# Tuning a minibinder against an ArsR family regulator

The target was a bacterial ArsR family transcriptional regulator.

Target sequence: METYQTAFAALGDPTRREIFTLLVARPRAVGEIAAELPVSRPAVSQHLKVLKEARLVRVEAEGTRRRYSVDHVGVAAMRDYLDDVWGQALANFAAVVEET

Starting minibinder sequence: SPTLKEYLRFLLSLGPEYIREFEDVFKKEAAKEGPEMAKNFGQMSSIEEILEALLLFLDPDDEEKAAIIRELIRKARQ

Predicted starting complex, target first:
């Protein structure tokens, strides 16, 4: 599966989109994310695992805690993919509109 | 060839009903990537969610594209 397909699949879940949005704003530990969403710490950890495997977030050790942040490599790959899909879709749409 | 920004301006220049019609075209185009992509777009139930995802991945220095996307979101909510 292509990197962008995995990333897009990871953001299909509304809760994972909310978690990702929090991390876009600033890095956070699992407990900080769980405090801001109606999601248990184990569930947050599982969502973060999916996001990390999709290269959308990365983790760094901070003493005895783990701090999550945006993975700019996966974000850039997803940006390139979205630009391409949107470009193709809009070009097709413009052609349809012009045919009328 | 027109850039994505130019295409987004084109979509914005149309009425709100065309934003809804574009949603269908977008989902069909994305579904060509396979059944997993079609399922994933089904989980994003609206054009607003799709536009918000695009905004999340935007280069933060491209303020003009961000403004166009935010206006599209606003019109889609009408």
């Amino acid at each position: 599966m292509e990197t962008y397909q995995t990333a897009f699949a990871a953001l299909g879940d509304p809760t994972r989109r909310e978690i990702f949005t929090l991390l876009v704003a600033r890095p956070r530990a699992v407990g900080e994310i769980a405090a801001e969403l109606p999601v248990s710490r184990p569930a947050v950890s599982q969502h973060l695992k999916v996001l990390k495997e999709a290269r959308l977030v990365r983790v760094e050790a901070e003493g005895t805690r783990r701090r999550y942040s945006v993975d700019h490599v996966g974000v850039a790959a997803m940006r390139d993919y979205l630009d391409d899909v949107w470009g193709q879709a809009l070009a097709n749409f413009a052609a349809v509109v012009e045919e009328t | 060839s027109p850039t994505l920004k130019e295409y987004l301006r084109f979509l914005l220049s149309l009425g709100p009903e065309y934003i809804r019609e574009f949603e269908d075209v977008f989902k069909k185009e994305a579904a060509k990537e396979g059944p997993e992509m079609a399922k994933n777009f089904g989980q994003m139930s609206s054009i607003e969610e799709i536009l918000e995802a695009l905004l999340l991945f935007l280069d933060p220095d491209d303020e003009e594209k961000a403004a166009i996307i935010r206006e599209l979101i606003r019109k889609a909510r009408q």

All structures and binding effects described here were predicted by computation, not measured in a laboratory.

## Trial 1: N40V

Binder N40, in helix 3, rested against target F8 and A9. The predicted effect of N40V on binding was essentially none. Valine touched the same residues, while binder E33 gained a hydrogen bond to target Y81 and contact with V85. A small nonpolar side chain apparently offered little over asparagine here. The starting sequence remained the working design.

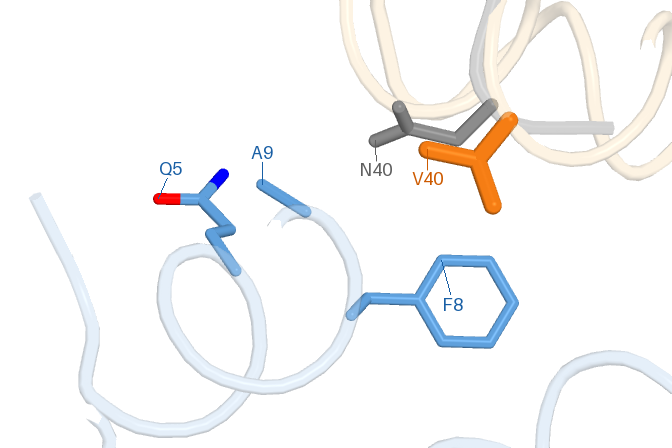
N40V, with the old side chain in gray, the new one in orange, and target Q5, F8 and A9 in blue. In every panel, a dashed line is a polar contact in that particular model; the text goes by what most predictions agree on, which may be fewer bonds.

## Trial 2: L11Y/L14F

In binder helix 1, L11 lay against target L90 and F93, and L14 grazed F93. Introducing L11Y/L14F lowered predicted binding. The tyrosine added target W86 and the phenylalanine reached V97, but binder Y18 lost target V97 and binder E21 lost target F93. The larger rings may have displaced their neighbors.

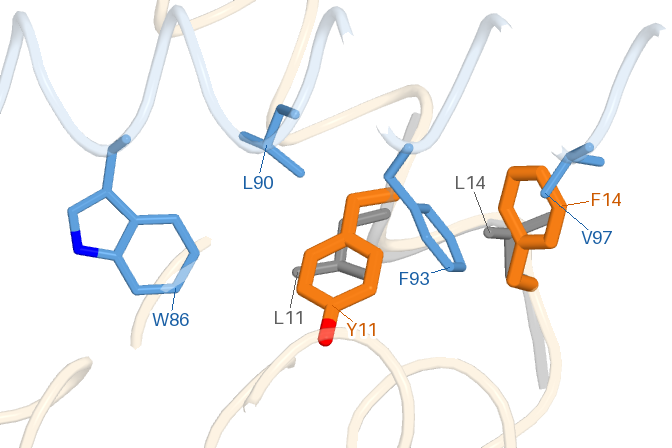
L11Y/L14F beside target W86, L90, F93 and V97.

## Trial 3: Y7L/L51W

Binder Y7, in helix 1, covered target L90, A91 and A94, while binder L51, in helix 4, met target W86. When binding was modelled for Y7L/L51W, the result was a loss relative to the working design. The variant could not be placed reliably on the target, so lost tyrosine packing and crowding by tryptophan were only possible explanations.

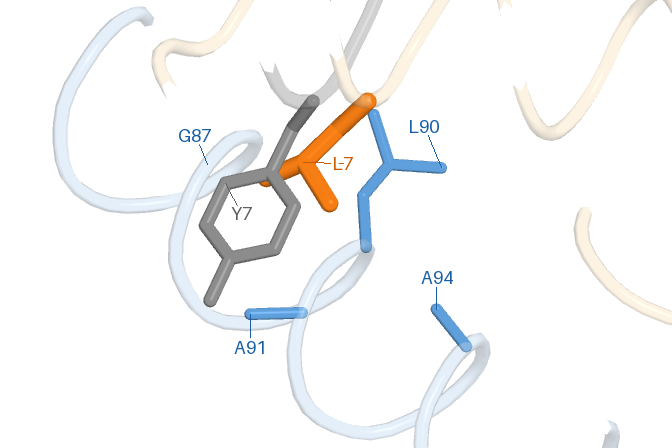
Y7L with target G87, L90, A91 and A94.

## Trial 4: E36I

Binder E36, in helix 3, only brushed target M1. For E36I, computed binding moved in neither direction. Isoleucine made the same glancing contact, which suggested that this position was too peripheral for a hydrophobic side chain to bury much surface.

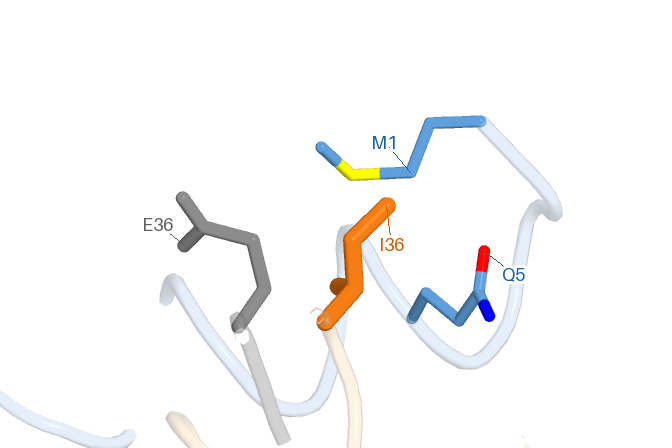
E36I near target M1 and Q5.

## Trial 5: L4W/F26W

Binder L4, in helix 1, touched target D83 and W86, and binder F26, in helix 2, sat against target V85, W86 and A89. Introducing L4W/F26W was predicted to weaken binding. No dependable model of the complex emerged. Tryptophan may have been too bulky for the space around target W86, though neither mutation was tested alone.

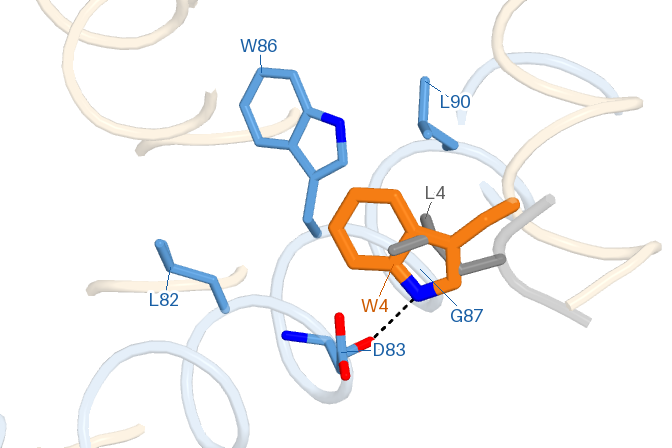
L4W with target L82, D83, W86, G87 and L90.

## Trial 6: L4I/F26L/I50V/L51R

Binder L4 and F26, along with I50 and L51 in helix 4, all converged on target W86. Predicted binding for L4I/F26L/I50V/L51R showed a large loss against the working design. The bound arrangement was uncertain. Trimming hydrophobic side chains while placing a charge among them plausibly disrupted the pocket for W86, but no single mutation could be blamed.

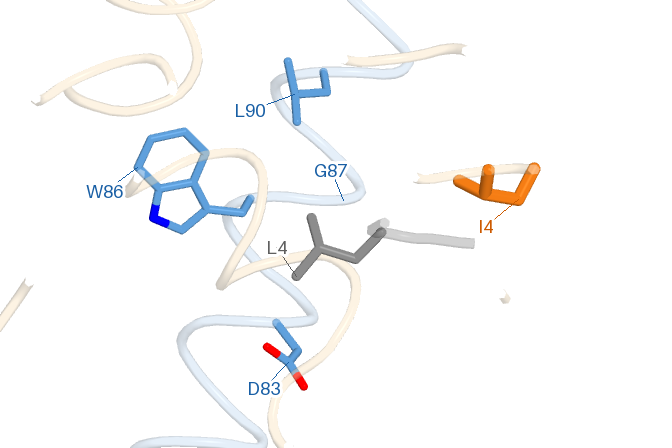
L4I near target D83, W86, G87 and L90, with the variant laid onto the earlier design's pose.

## Trial 7: L4K/E29N

Binder L4 contacted target D83 and W86, while binder E29, in helix 2, touched target A89 and hydrogen-bonded to N92. The net predicted effect of L4K/E29N on binding was negligible. Lysine shifted to target L90, and asparagine hydrogen-bonded to target Y81 and Q88 and touched V85. The new interactions may have offset those lost, or neither position contributed much.

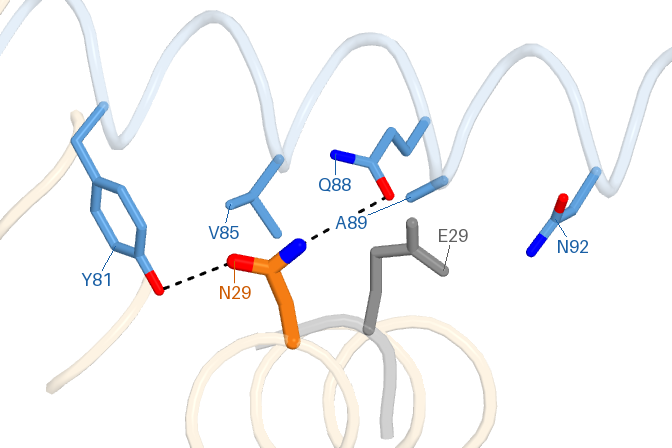
E29N among target Y81, V85, Q88, A89 and N92.

## Trial 8: F41T/Q43T/M44E/D59R

Binder F41, in helix 3, and M44, in the following loop, leaned on target F8. Binder Q43 in helix 3 and D59 in a later loop skimmed target G12 and R79, respectively. Introducing F41T/Q43T/M44E/D59R sharply lowered predicted binding. With no trustworthy structure, the cause stayed open. Polar replacements could have stripped the cover from target F8, and the new arginine could have repelled target R79.

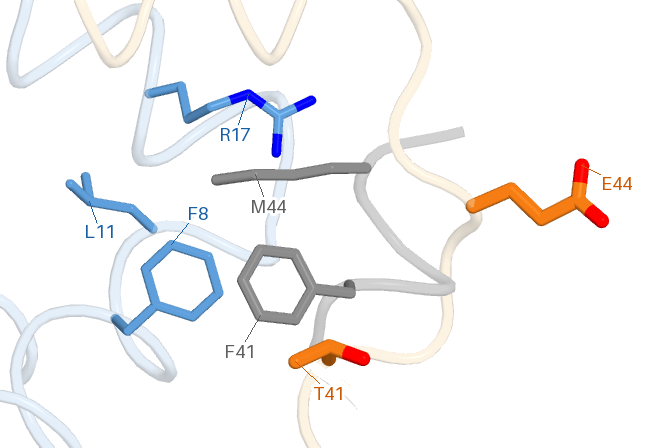
F41T/M44E near target F8, L11 and R17, with the variant superimposed on the earlier design's pose.

## Trial 9: F22I/I47K

Binder F22, in helix 2, nestled among target W86, A89, L90 and F93, while binder I47, in helix 4, had only faint contact with W86. Modelled binding for F22I/I47K fell far below that of the working design. Its contacts could not be assigned with confidence. Removing the ring may have left a cavity, or lysine may have disturbed the nonpolar packing nearby.

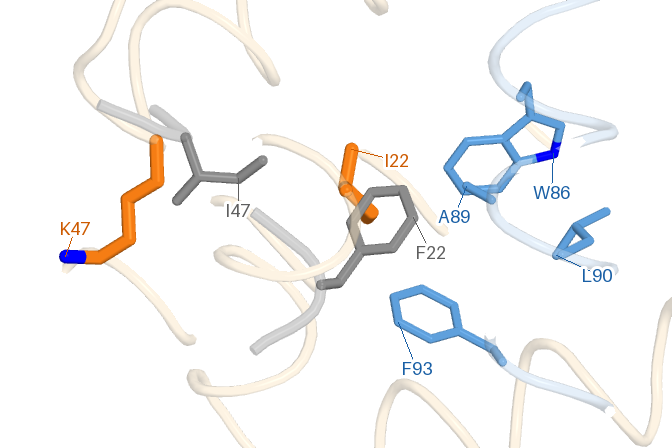
F22I/I47K with target W86, A89, L90 and F93.

## Trial 10: Y18K

Binder Y18, in helix 2, lay across target F93 and V97. With Y18K, the direction of predicted binding was upward, and the variant became the working design. Lysine kept the F93 contact and gave up V97, so the contacts did not explain the gain. A flexible, charged side chain may simply have suited this edge of the interface.

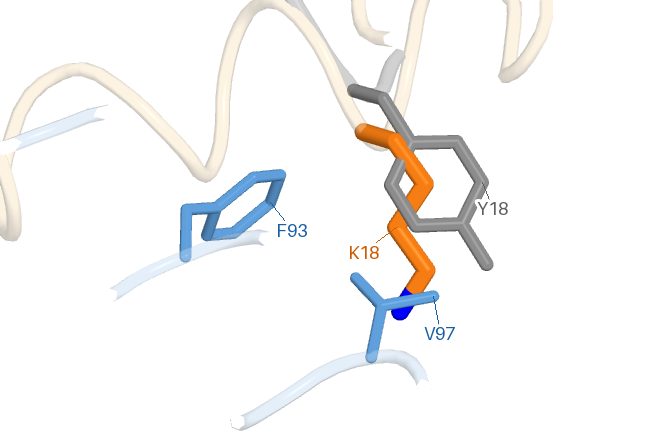
Y18K beside target F93 and V97.

## Trial 11: N40V/L54K

In the new working design, binder N40 touched target F8, and binder L54, in helix 4, touched target L82 and W86. Introducing N40V/L54K raised predicted binding, and both mutations were carried forward.

Valine stayed on F8, while lysine kept W86 and formed a salt bridge with target D83. Lysine can do both because its charged tip sits on a long hydrocarbon stem. Among other shifts, binder E33 gained a hydrogen bond to target Y81 and binder M44 left target F8. The neutral result for N40V in trial 1 pointed toward L54K as the cause, although that test preceded Y18K.

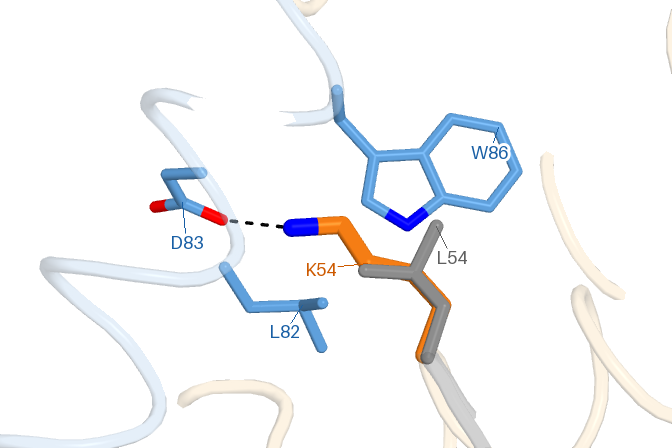
L54K with target L82, D83 and W86.

## Trial 12: V40F/L58V

Binder V40 reached only target F8, and binder L58, in a loop, just grazed target R79. When binding was computed for V40F/L58V, the result was a gain, and both mutations joined the working design. Phenylalanine spanned target F8, L11 and R17. The new valine remained marginal, though neighboring binder F57 gained packing against target R79. The longer reach at position 40 was a likely contributor, but it was not tested separately.

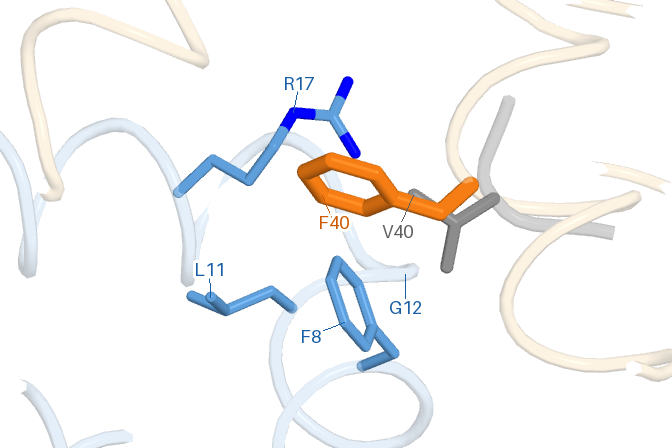
V40F with target F8, L11, G12 and R17.

## Trial 13: Y7R/F22A/F40D/D59G

Binder Y7 now touched target L90 and A91, and binder D59 touched target R79. Binder F22 still met target W86, A89, L90 and F93, and binder F40 covered target F8, L11 and R17. For Y7R/F22A/F40D/D59G, predicted binding went steeply downward.

Arginine preserved the tyrosine's contacts, but alanine retained only target F93, aspartate met only target A9, and glycine scarcely reached R79. Losing aromatic packing at both hydrophobic patches was the most plausible cause, though the individual effects were unresolved.

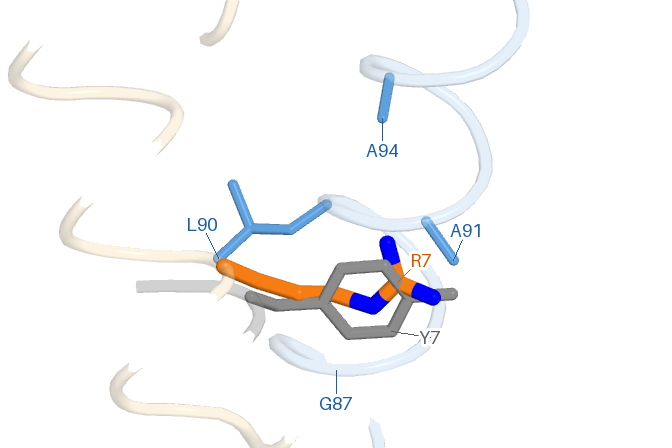
Y7R beside target G87, L90, A91 and A94.

## Trial 14: A38K/F40L/A53F/A67E

Binder F40 lay on target F8, L11 and R17. Binder A38, A53 and A67, in helices 3, 4 and 5, had no consistent contact with the target. Introducing A38K/F40L/A53F/A67E strengthened predicted binding, and the whole set was kept.

Leucine held the same partners as F40, and the new F53 reached target L11, R17 and L82. Binder K38 and E67 still made no lasting contact. Binder F57 gained target V75, while binder F41 lost target F8. The ring at position 53 probably filled space that alanine had left empty, although the other mutations may also have contributed.

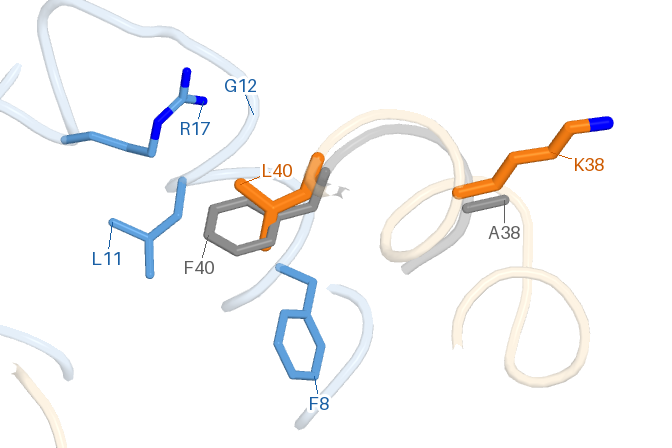
F40L/A38K with target F8, L11, G12 and R17.

## Trial 15: L4I

Binder L4 still rested on target D83 and W86. Modelled binding for L4I was about level with the working design, so leucine stayed. Isoleucine kept both partners. Elsewhere, binder Y7 and E33 gained contacts with target G87 and Q5, while binder L8 and F57 lost target L90 and L82. The two similarly sized side chains appeared interchangeable here.

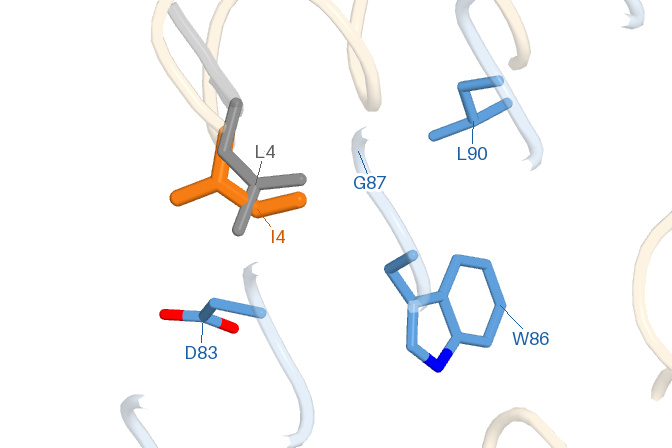
L4I beside target D83, W86, G87 and L90.

## Trial 16: L4N/E29G

Binder L4 touched target D83 and W86, and binder E29 met target A89 and hydrogen-bonded to N92. The predicted change in binding for L4N/E29G was close to none, and neither mutation was kept. Asparagine retained only D83, and glycine made no stable contact. Together with trial 7, this suggested that the original contacts at both positions were dispensable.

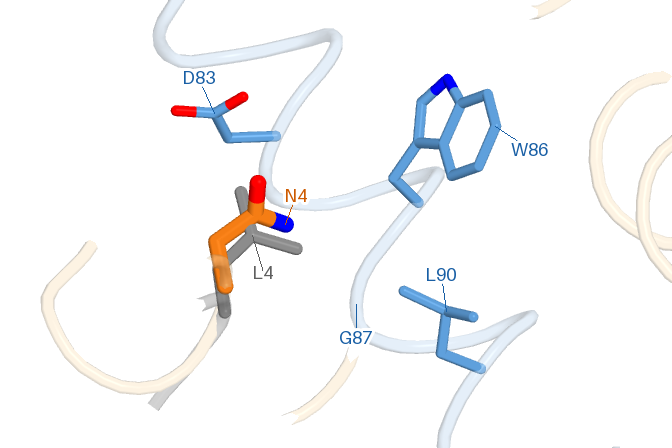
L4N beside target D83, W86, G87 and L90.

## The final design

The best design was that of trial 14, whose predicted binding was far better than that of the starting sequence. It carried Y18K/A38K/N40L/A53F/L54K/L58V/A67E, and its interface was modelled with confidence.

Final sequence: SPTLKEYLRFLLSLGPEKIREFEDVFKKEAAKEGPEMKKLFGQMSSIEEILEFKLLFVDPDDEEKAEIIRELIRKARQ

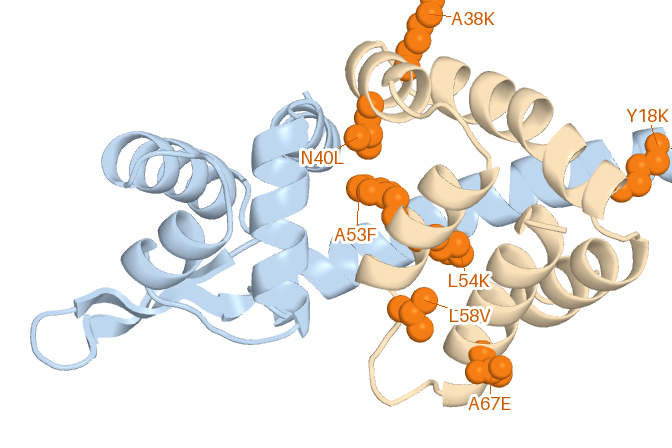
The whole final complex, with the target in pale blue, the binder in pale orange, and side chains that differ from the start as orange spheres.

## What this target wants from a binder

The predictions favored close hydrophobic packing along the target helix bearing W86, A89, L90 and F93. Binder F22 and F26 supplied aromatic rings there, flanked by aliphatic L8, L11, I50 and L51. They also favored filling the patch around target F8, L11, R17 and L82, with leucine or phenylalanine at binder position 40 and phenylalanine at 53. Binder L56 and F57, which were never varied, extended this surface toward target F20.

At the margins, the favored designs had lysine at binder position 18, beside target F93, and at 54, where it joined binder K65 in pairing with target D83. Binder positions 4, 29 and 36 accepted substitutions without predicted benefit.

The predictions disfavored variants that shrank binder F22, put charges at binder positions 40, 44, 47 or 51, or added bulky rings around target W86 and F93. Those warnings all came from combined mutations, so they applied more firmly to regions than to single residues. Overall, the predictions favored preserving the packed center, adding nonpolar bulk where space remained, and placing charges at the rim.